# Antibody variants against the Barwin domain of pro-hevein

A helical glutamate stood out at this site on the Barwin domain of pro-hevein, from Hevea brasiliensis, where both chains of the starting antibody Fv converged on it.

Target sequence: GSASNVLATYHLYNSQDHGWDLNAASAYCSTWDANKPYSWRSKYGWTAFCGPVGAHGQSSCGKCLSVTNTGTGAKTTVRIVDQCSNGGLDLDVNVFRQLDTDGKGYERGHITVNYQFVDCGD

Starting Fv: VH: QVQLVQSGAEVKKPGASVKVSCKASGYDLDLSFFHWVRQAPGQGLEWMGRIFVNLDDTKYAPRLQDRVTMTRDTSTSTVYMELSSLRSEDTAVYYCARKGMSMKDIGMYWGQGTTVTVSS VL: DVVMTQSPLSLPVTLGQPASISCKSSQSLVDLDGDDDLNWFQQRPGQSPRRLIYEGSNRDSGVPDRFSGSGSGTDFTLKISRVEAEDVGVYYCMQTHLGPYTFGQGTRLEIK

All structures and binding effects described here were computed, not measured. Antibody residues are marked heavy or light, all others belong to the target, and numbering is sequential along each chain.

That glutamate, Glu107, formed salt bridges with heavy Arg50 and heavy Lys59. To one side, the heavy chain covered Tyr10, Leu12 and Tyr106; to the other, an acidic CDR-L1 faced Arg108. Each candidate was built on the incumbent, the best design so far, and compared with it.

## Heavy N54F

Heavy N54F, in CDR-H2, made the modelled interaction stronger. The asparagine had touched only Leu12, whereas the phenyl ring also reached Asn14 and Val93, plausibly covering more of this partly nonpolar patch. The candidate became the incumbent.

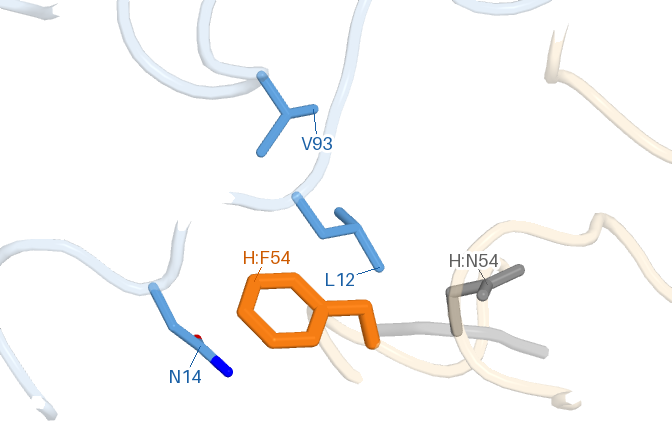
Heavy N54F beside target Leu12, Asn14 and Val93, with the old side chain gray, the new one orange and target residues blue. Each close-up shows one of several predicted models, with close polar atoms joined by dashes; the text goes by what most predictions agree on, which may be fewer bonds.

## Heavy K99L, light L32S and light D35I

Together, heavy K99L, light L32S and light D35I left predicted binding about the same and were not kept. In CDR-H3, heavy Leu99 lost the lysine's hydrogen bond to the Glu107 backbone. In CDR-L1, light Ser32 traded packing around Gly71, Thr72 and Asp102 for a hydrogen bond to Asp102, and light Ile35 lay against Arg108 without a salt bridge. Gains and losses may have cancelled.

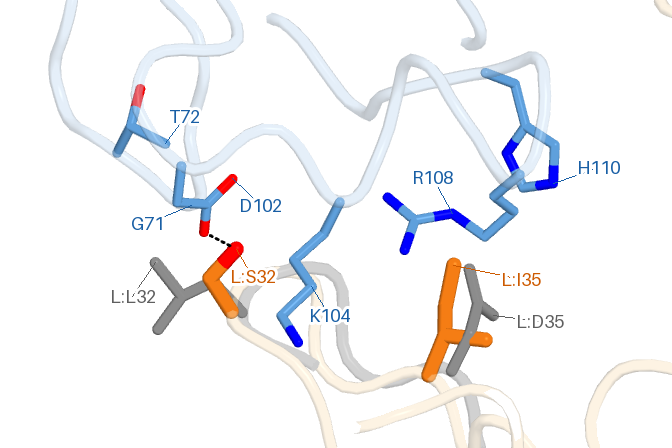
Light L32S and D35I with target Gly71, Thr72, Asp102 and Arg108.

## Heavy M101Y

The CDR-H3 replacement heavy M101Y was computed to be neutral, so the incumbent stayed. Methionine had touched Tyr10 and Glu107; tyrosine met Tyr10 and Leu12. Heavy Leu31 lost those same partners, suggesting that the ring mostly redistributed existing packing.

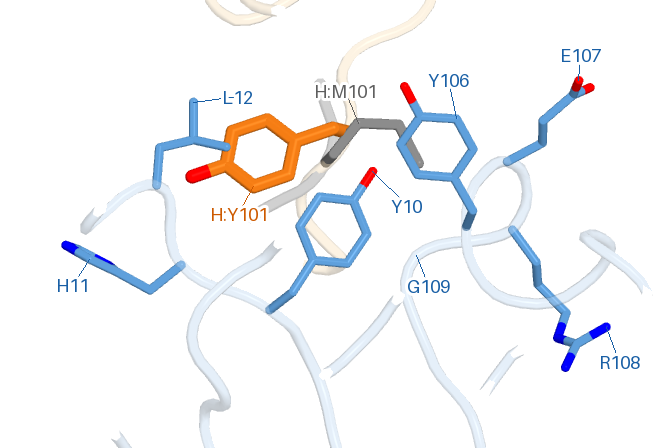
Heavy M101Y among target Tyr10, Leu12, Tyr106 and Glu107.

## Light D33Q

With light D33Q, the modelled interaction held steady, and the replacement was set aside. This CDR-L1 position gave up its salt bridge to Arg108, while the longer amide hydrogen-bonded to Asn69 and Thr112 and rested against Ile111. It looked like an even exchange.

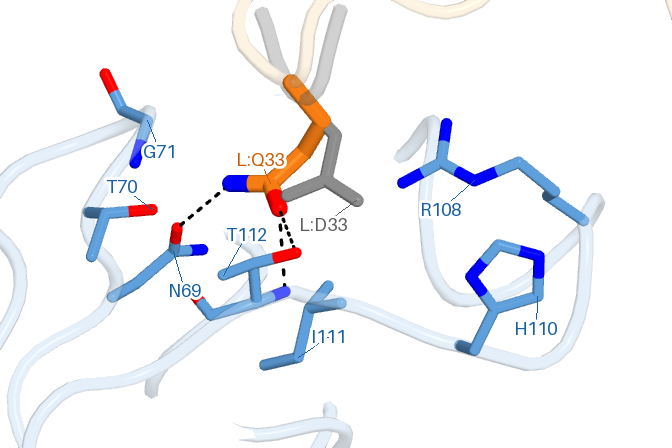
Light D33Q near target Asn69, Arg108, Ile111 and Thr112.

## Heavy R50K

Heavy R50K made the Fv far less likely to bind, by the model, and was dropped. The CDR-H2 arginine had paired with Glu107, but the lysine variant could not be placed reliably. Since the charge was unchanged, the reach and hydrogen-bonding geometry of the guanidinium group probably mattered.

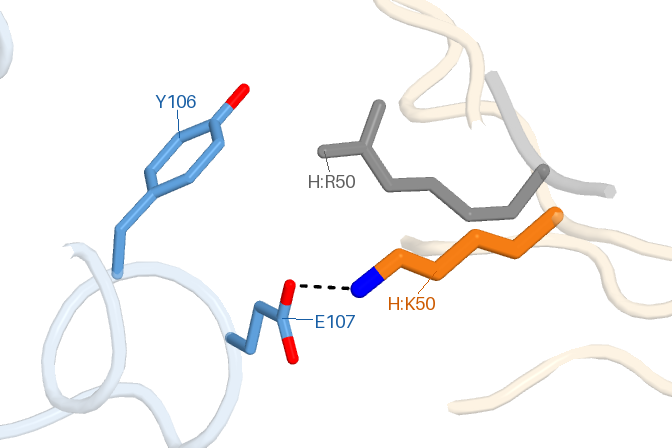
Heavy R50K with target Tyr106 and Glu107.

## Heavy F33Y

Heavy F33Y, in CDR-H1, was computed to be highly unfavorable, and phenylalanine stayed. Its ring had rested against Tyr106 and Glu107. An added hydroxyl may be hard to accommodate there, but the new pose was too uncertain to establish a cause.

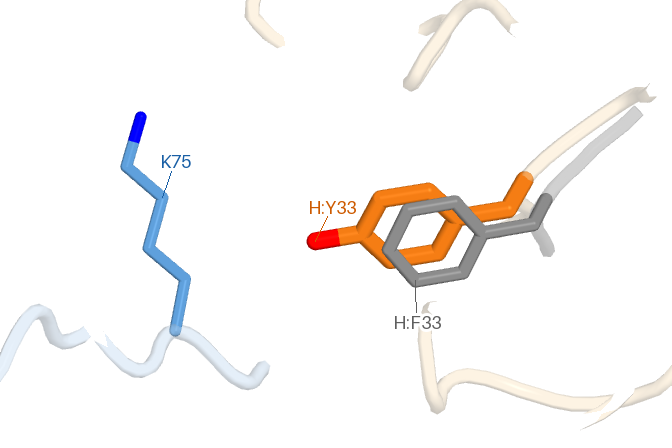
Heavy F33Y with target Lys75, the old binder laid onto the new pose.

## Light E55W

The candidate carrying light E55W was predicted to bind more weakly and went no further. The CDR-L2 glutamate had touched Arg108 and hydrogen-bonded to His110, whereas tryptophan merely leaned on His110. Bulk apparently substituted poorly for a polar partner, though heavy Asp57 also lost its salt bridge to Arg97.

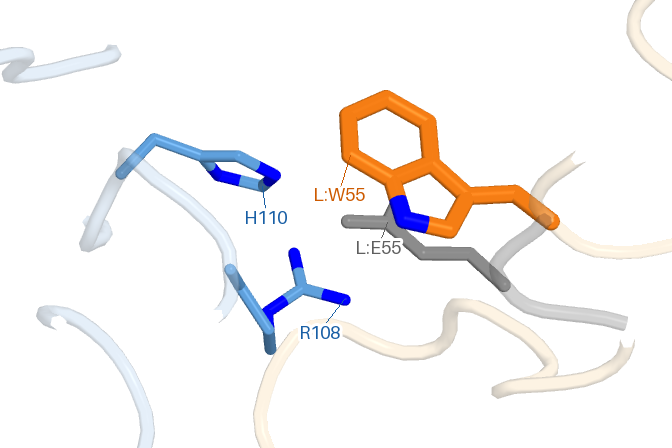
Light E55W beside target Arg108 and His110.

## Light L98E

Light L98E, in CDR-L3, made no appreciable difference to predicted binding and was not retained. Leucine had only grazed Lys104, and glutamate formed a salt bridge with it. However, the backbone hydrogen bond from light His97 to Lys104 disappeared, perhaps offsetting the new ion pair.

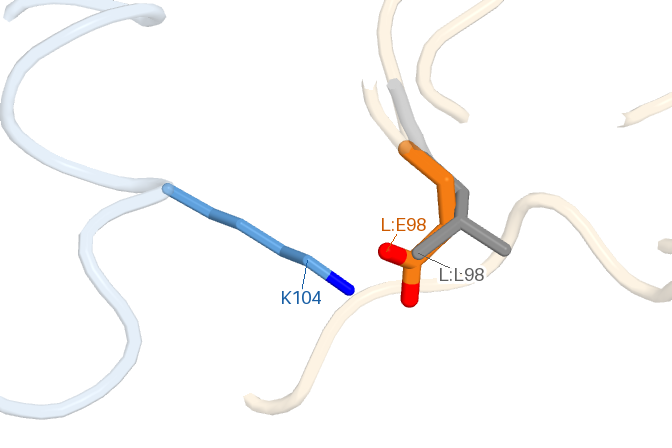
Light L98E with target Lys104.

## Heavy F54L

The modelled interaction became much weaker with heavy F54L, so the incumbent stood. Leucine held on to Leu12 but missed Asn14 and Val93, and heavy Leu31 came away from Tyr10 and Leu12. Reduced coverage may have contributed, but it hardly explained the size of the drop, since asparagine had also reached only Leu12.

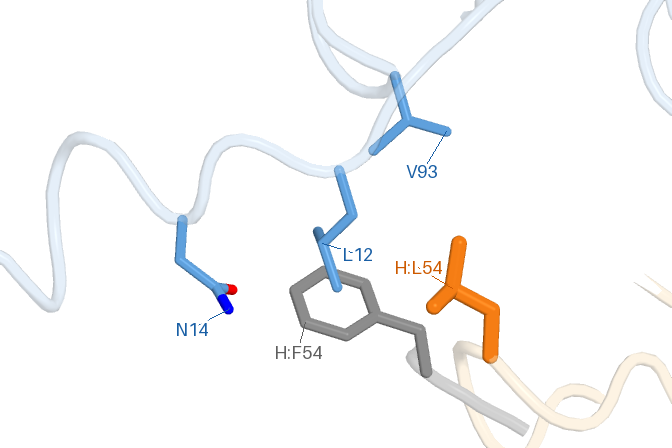
Heavy F54L near target Leu12, Asn14 and Val93.

## Light D35V

Light D35V was predicted to stabilize the complex slightly and was carried forward. Valine stayed against Arg108 without the aspartate's salt bridge. Light Asp31 and light Asp33 still paired with that arginine, so another carboxylate in CDR-L1 was probably dispensable, consistent with the neutral candidate that had carried isoleucine here.

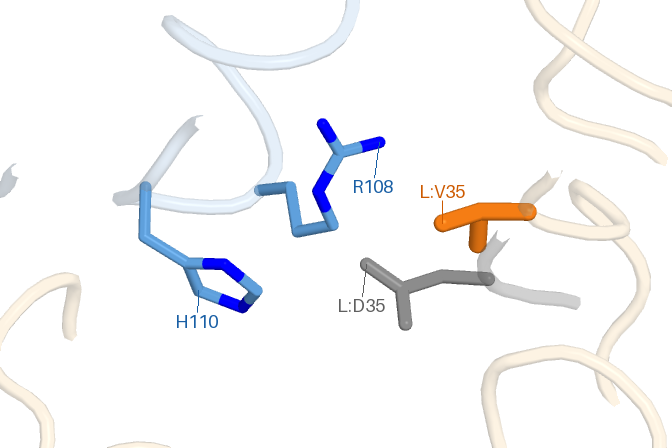
Light D35V beside target Arg108 and His110.

## Light D31N

Predicted affinity was essentially unchanged by light D31N, and aspartate remained. The neutral amide removed a close approach between like charges at Asp102, but it sacrificed the Arg108 salt bridge and only brushed Lys104. Relief of repulsion may have balanced the lost attraction.

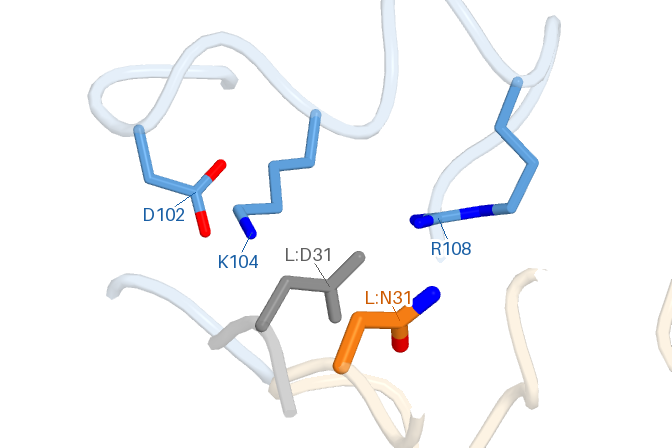
Light D31N among target Asp102, Lys104 and Arg108.

## Heavy F54N, light L32S and light D33Q

The candidate combining heavy F54N, light L32S and light D33Q was predicted to bind far more tightly and became the incumbent. Heavy Asn54 kept Leu12 and let go of Asn14. Light Ser32 gave up the leucine's contact with Thr72 and added a side-chain hydrogen bond to Asp102. Light Gln33 lost the Arg108 salt bridge but removed a negative charge near Asp100, hydrogen-bonded to Asn69, Thr70 and the Thr112 backbone, and lay against Ile111.

A less acidic loop with more hydrogen-bond donors plausibly suited this surface, yet no single replacement could take the credit. Earlier, the glutamine alone and the serine in other company had given neutral predictions, and phenylalanine had outranked asparagine. The effect seemed to depend on context, which now included light Val35.

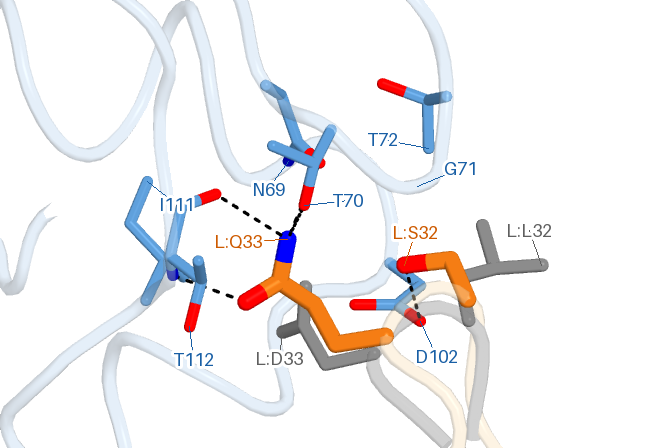
Light D33Q and L32S with target Asn69, Thr70, Asp102, Ile111 and Thr112.

## Heavy F33Y, heavy N54Y and light Y101R

Together, heavy F33Y, heavy N54Y and light Y101R were predicted to destabilize the complex severely, and none was kept. Heavy Tyr33 still met Tyr106 and Glu107, and heavy Tyr54 added a hydrogen bond to Asn14. In CDR-L3, light Arg101 exchanged the tyrosine's hydrogen bonds to Lys104 and Glu107 for a salt bridge to Glu107, which already had basic partners. Heavy Asp57 lost its polar links to Arg97 and Tyr106. Heavy F33Y was a suspect, given its result alone, but the contributions could not be separated.

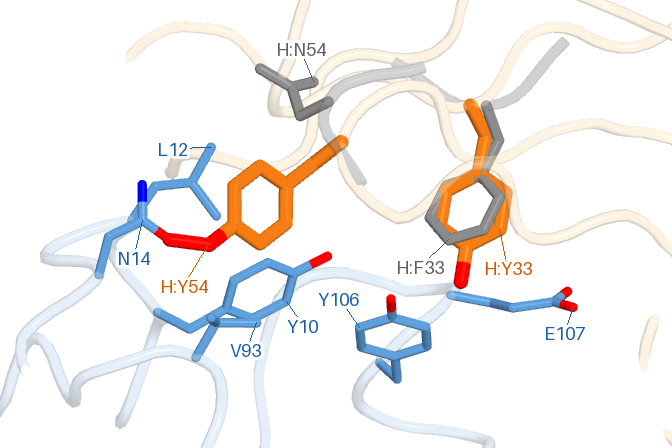
Heavy F33Y and N54Y near target Leu12, Asn14, Tyr106 and Glu107.

## Light Y101H

Light Y101H weakened the modelled interaction and was discarded. Tyrosine had hydrogen-bonded to Lys104 and Glu107, whereas the shorter histidine scarcely reached Glu107. Heavy Lys59 also lost its salt bridge to that glutamate. The tyrosine's length and hydroxyl probably helped organize this polar cluster.

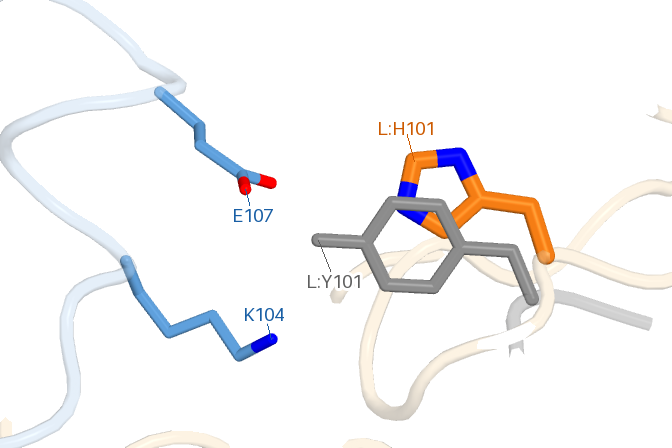
Light Y101H with target Lys104 and Glu107.

## Heavy L55W

In CDR-H2, heavy L55W was computed to be unfavorable, leaving the incumbent in place. Tryptophan touched Leu12 and Val93 just as leucine had, so its own contacts did not explain the result. Heavy Phe52 lost Tyr10, hinting that the larger ring disturbed neighboring packing.

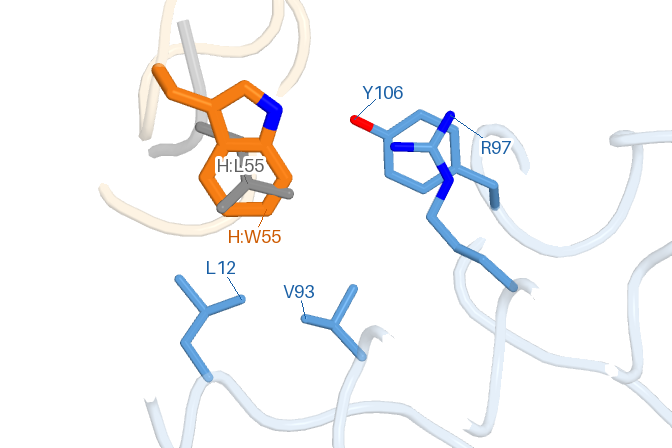
Heavy L55W among target Leu12, Val93, Arg97 and Tyr106.

## Heavy L55D

With heavy L55D, the Fv was predicted to bind far more weakly, and leucine was retained. Aspartate abandoned Leu12 and Val93 for a salt bridge to Arg97, while heavy Asp57 lost its bonds to Arg97 and Tyr106. The new charge apparently competed with its neighbor while forfeiting hydrophobic contact.

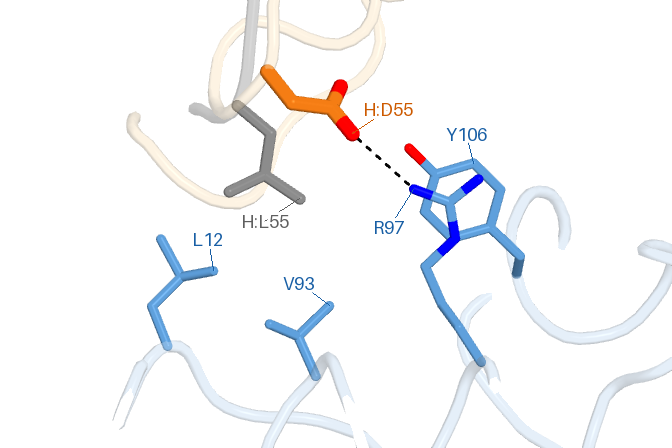
Heavy L55D near target Leu12, Val93, Arg97 and Tyr106.

## The highest-ranked design

The best candidate came from combining heavy F54N, light L32S and light D33Q, and was predicted to bind far more tightly than the start, with a confidently modelled interface. Because heavy position 54 had returned to asparagine, it differed from the start only by light L32S, D33Q and D35V.

Final Fv: VH: QVQLVQSGAEVKKPGASVKVSCKASGYDLDLSFFHWVRQAPGQGLEWMGRIFVNLDDTKYAPRLQDRVTMTRDTSTSTVYMELSSLRSEDTAVYYCARKGMSMKDIGMYWGQGTTVTVSS VL: DVVMTQSPLSLPVTLGQPASISCKSSQSLVDSQGVDDLNWFQQRPGQSPRRLIYEGSNRDSGVPDRFSGSGSGTDFTLKISRVEAEDVGVYYCMQTHLGPYTFGQGTRLEIK

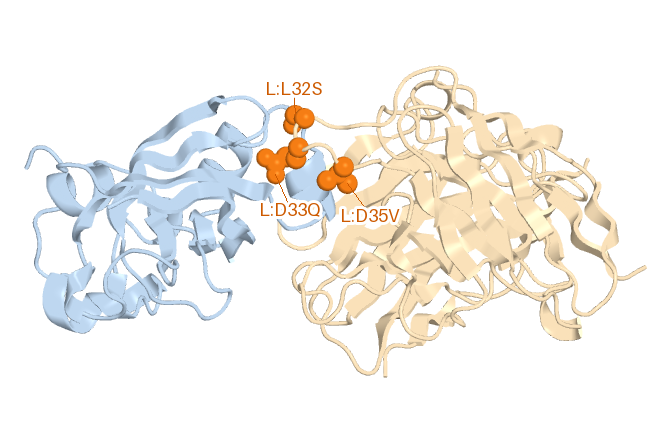
The whole final complex, with the target pale blue, the binder pale orange and side chains that differ from the start as orange spheres.

## What this target wanted from a binder

The predictions favored a closely fitted surround for Glu107: arginine at heavy 50, phenylalanine at heavy 33 and tyrosine at light 101, accompanied by heavy Lys59 and heavy Lys99. Even conservative replacements at the first three positions were computed to be costly.

Over Leu12 and Val93, they favored a medium-sized hydrophobic residue at heavy 55, leaving Arg97 to heavy Asp57. Heavy 54 accepted asparagine or phenylalanine, depending on context. In CDR-L1, the preferred combination was a small hydroxyl at light 32 for Asp102, a long neutral amide at light 33 for Asn69, Thr70 and Thr112, and valine at light 35 against Arg108, with light Asp31 supplying the salt bridge.

The predictions argued against leucine at heavy 54, bulk or negative charge at heavy 55, and tryptophan in place of light Glu55. They also gave no reward to candidates whose new salt bridges came at the expense of existing hydrogen bonds.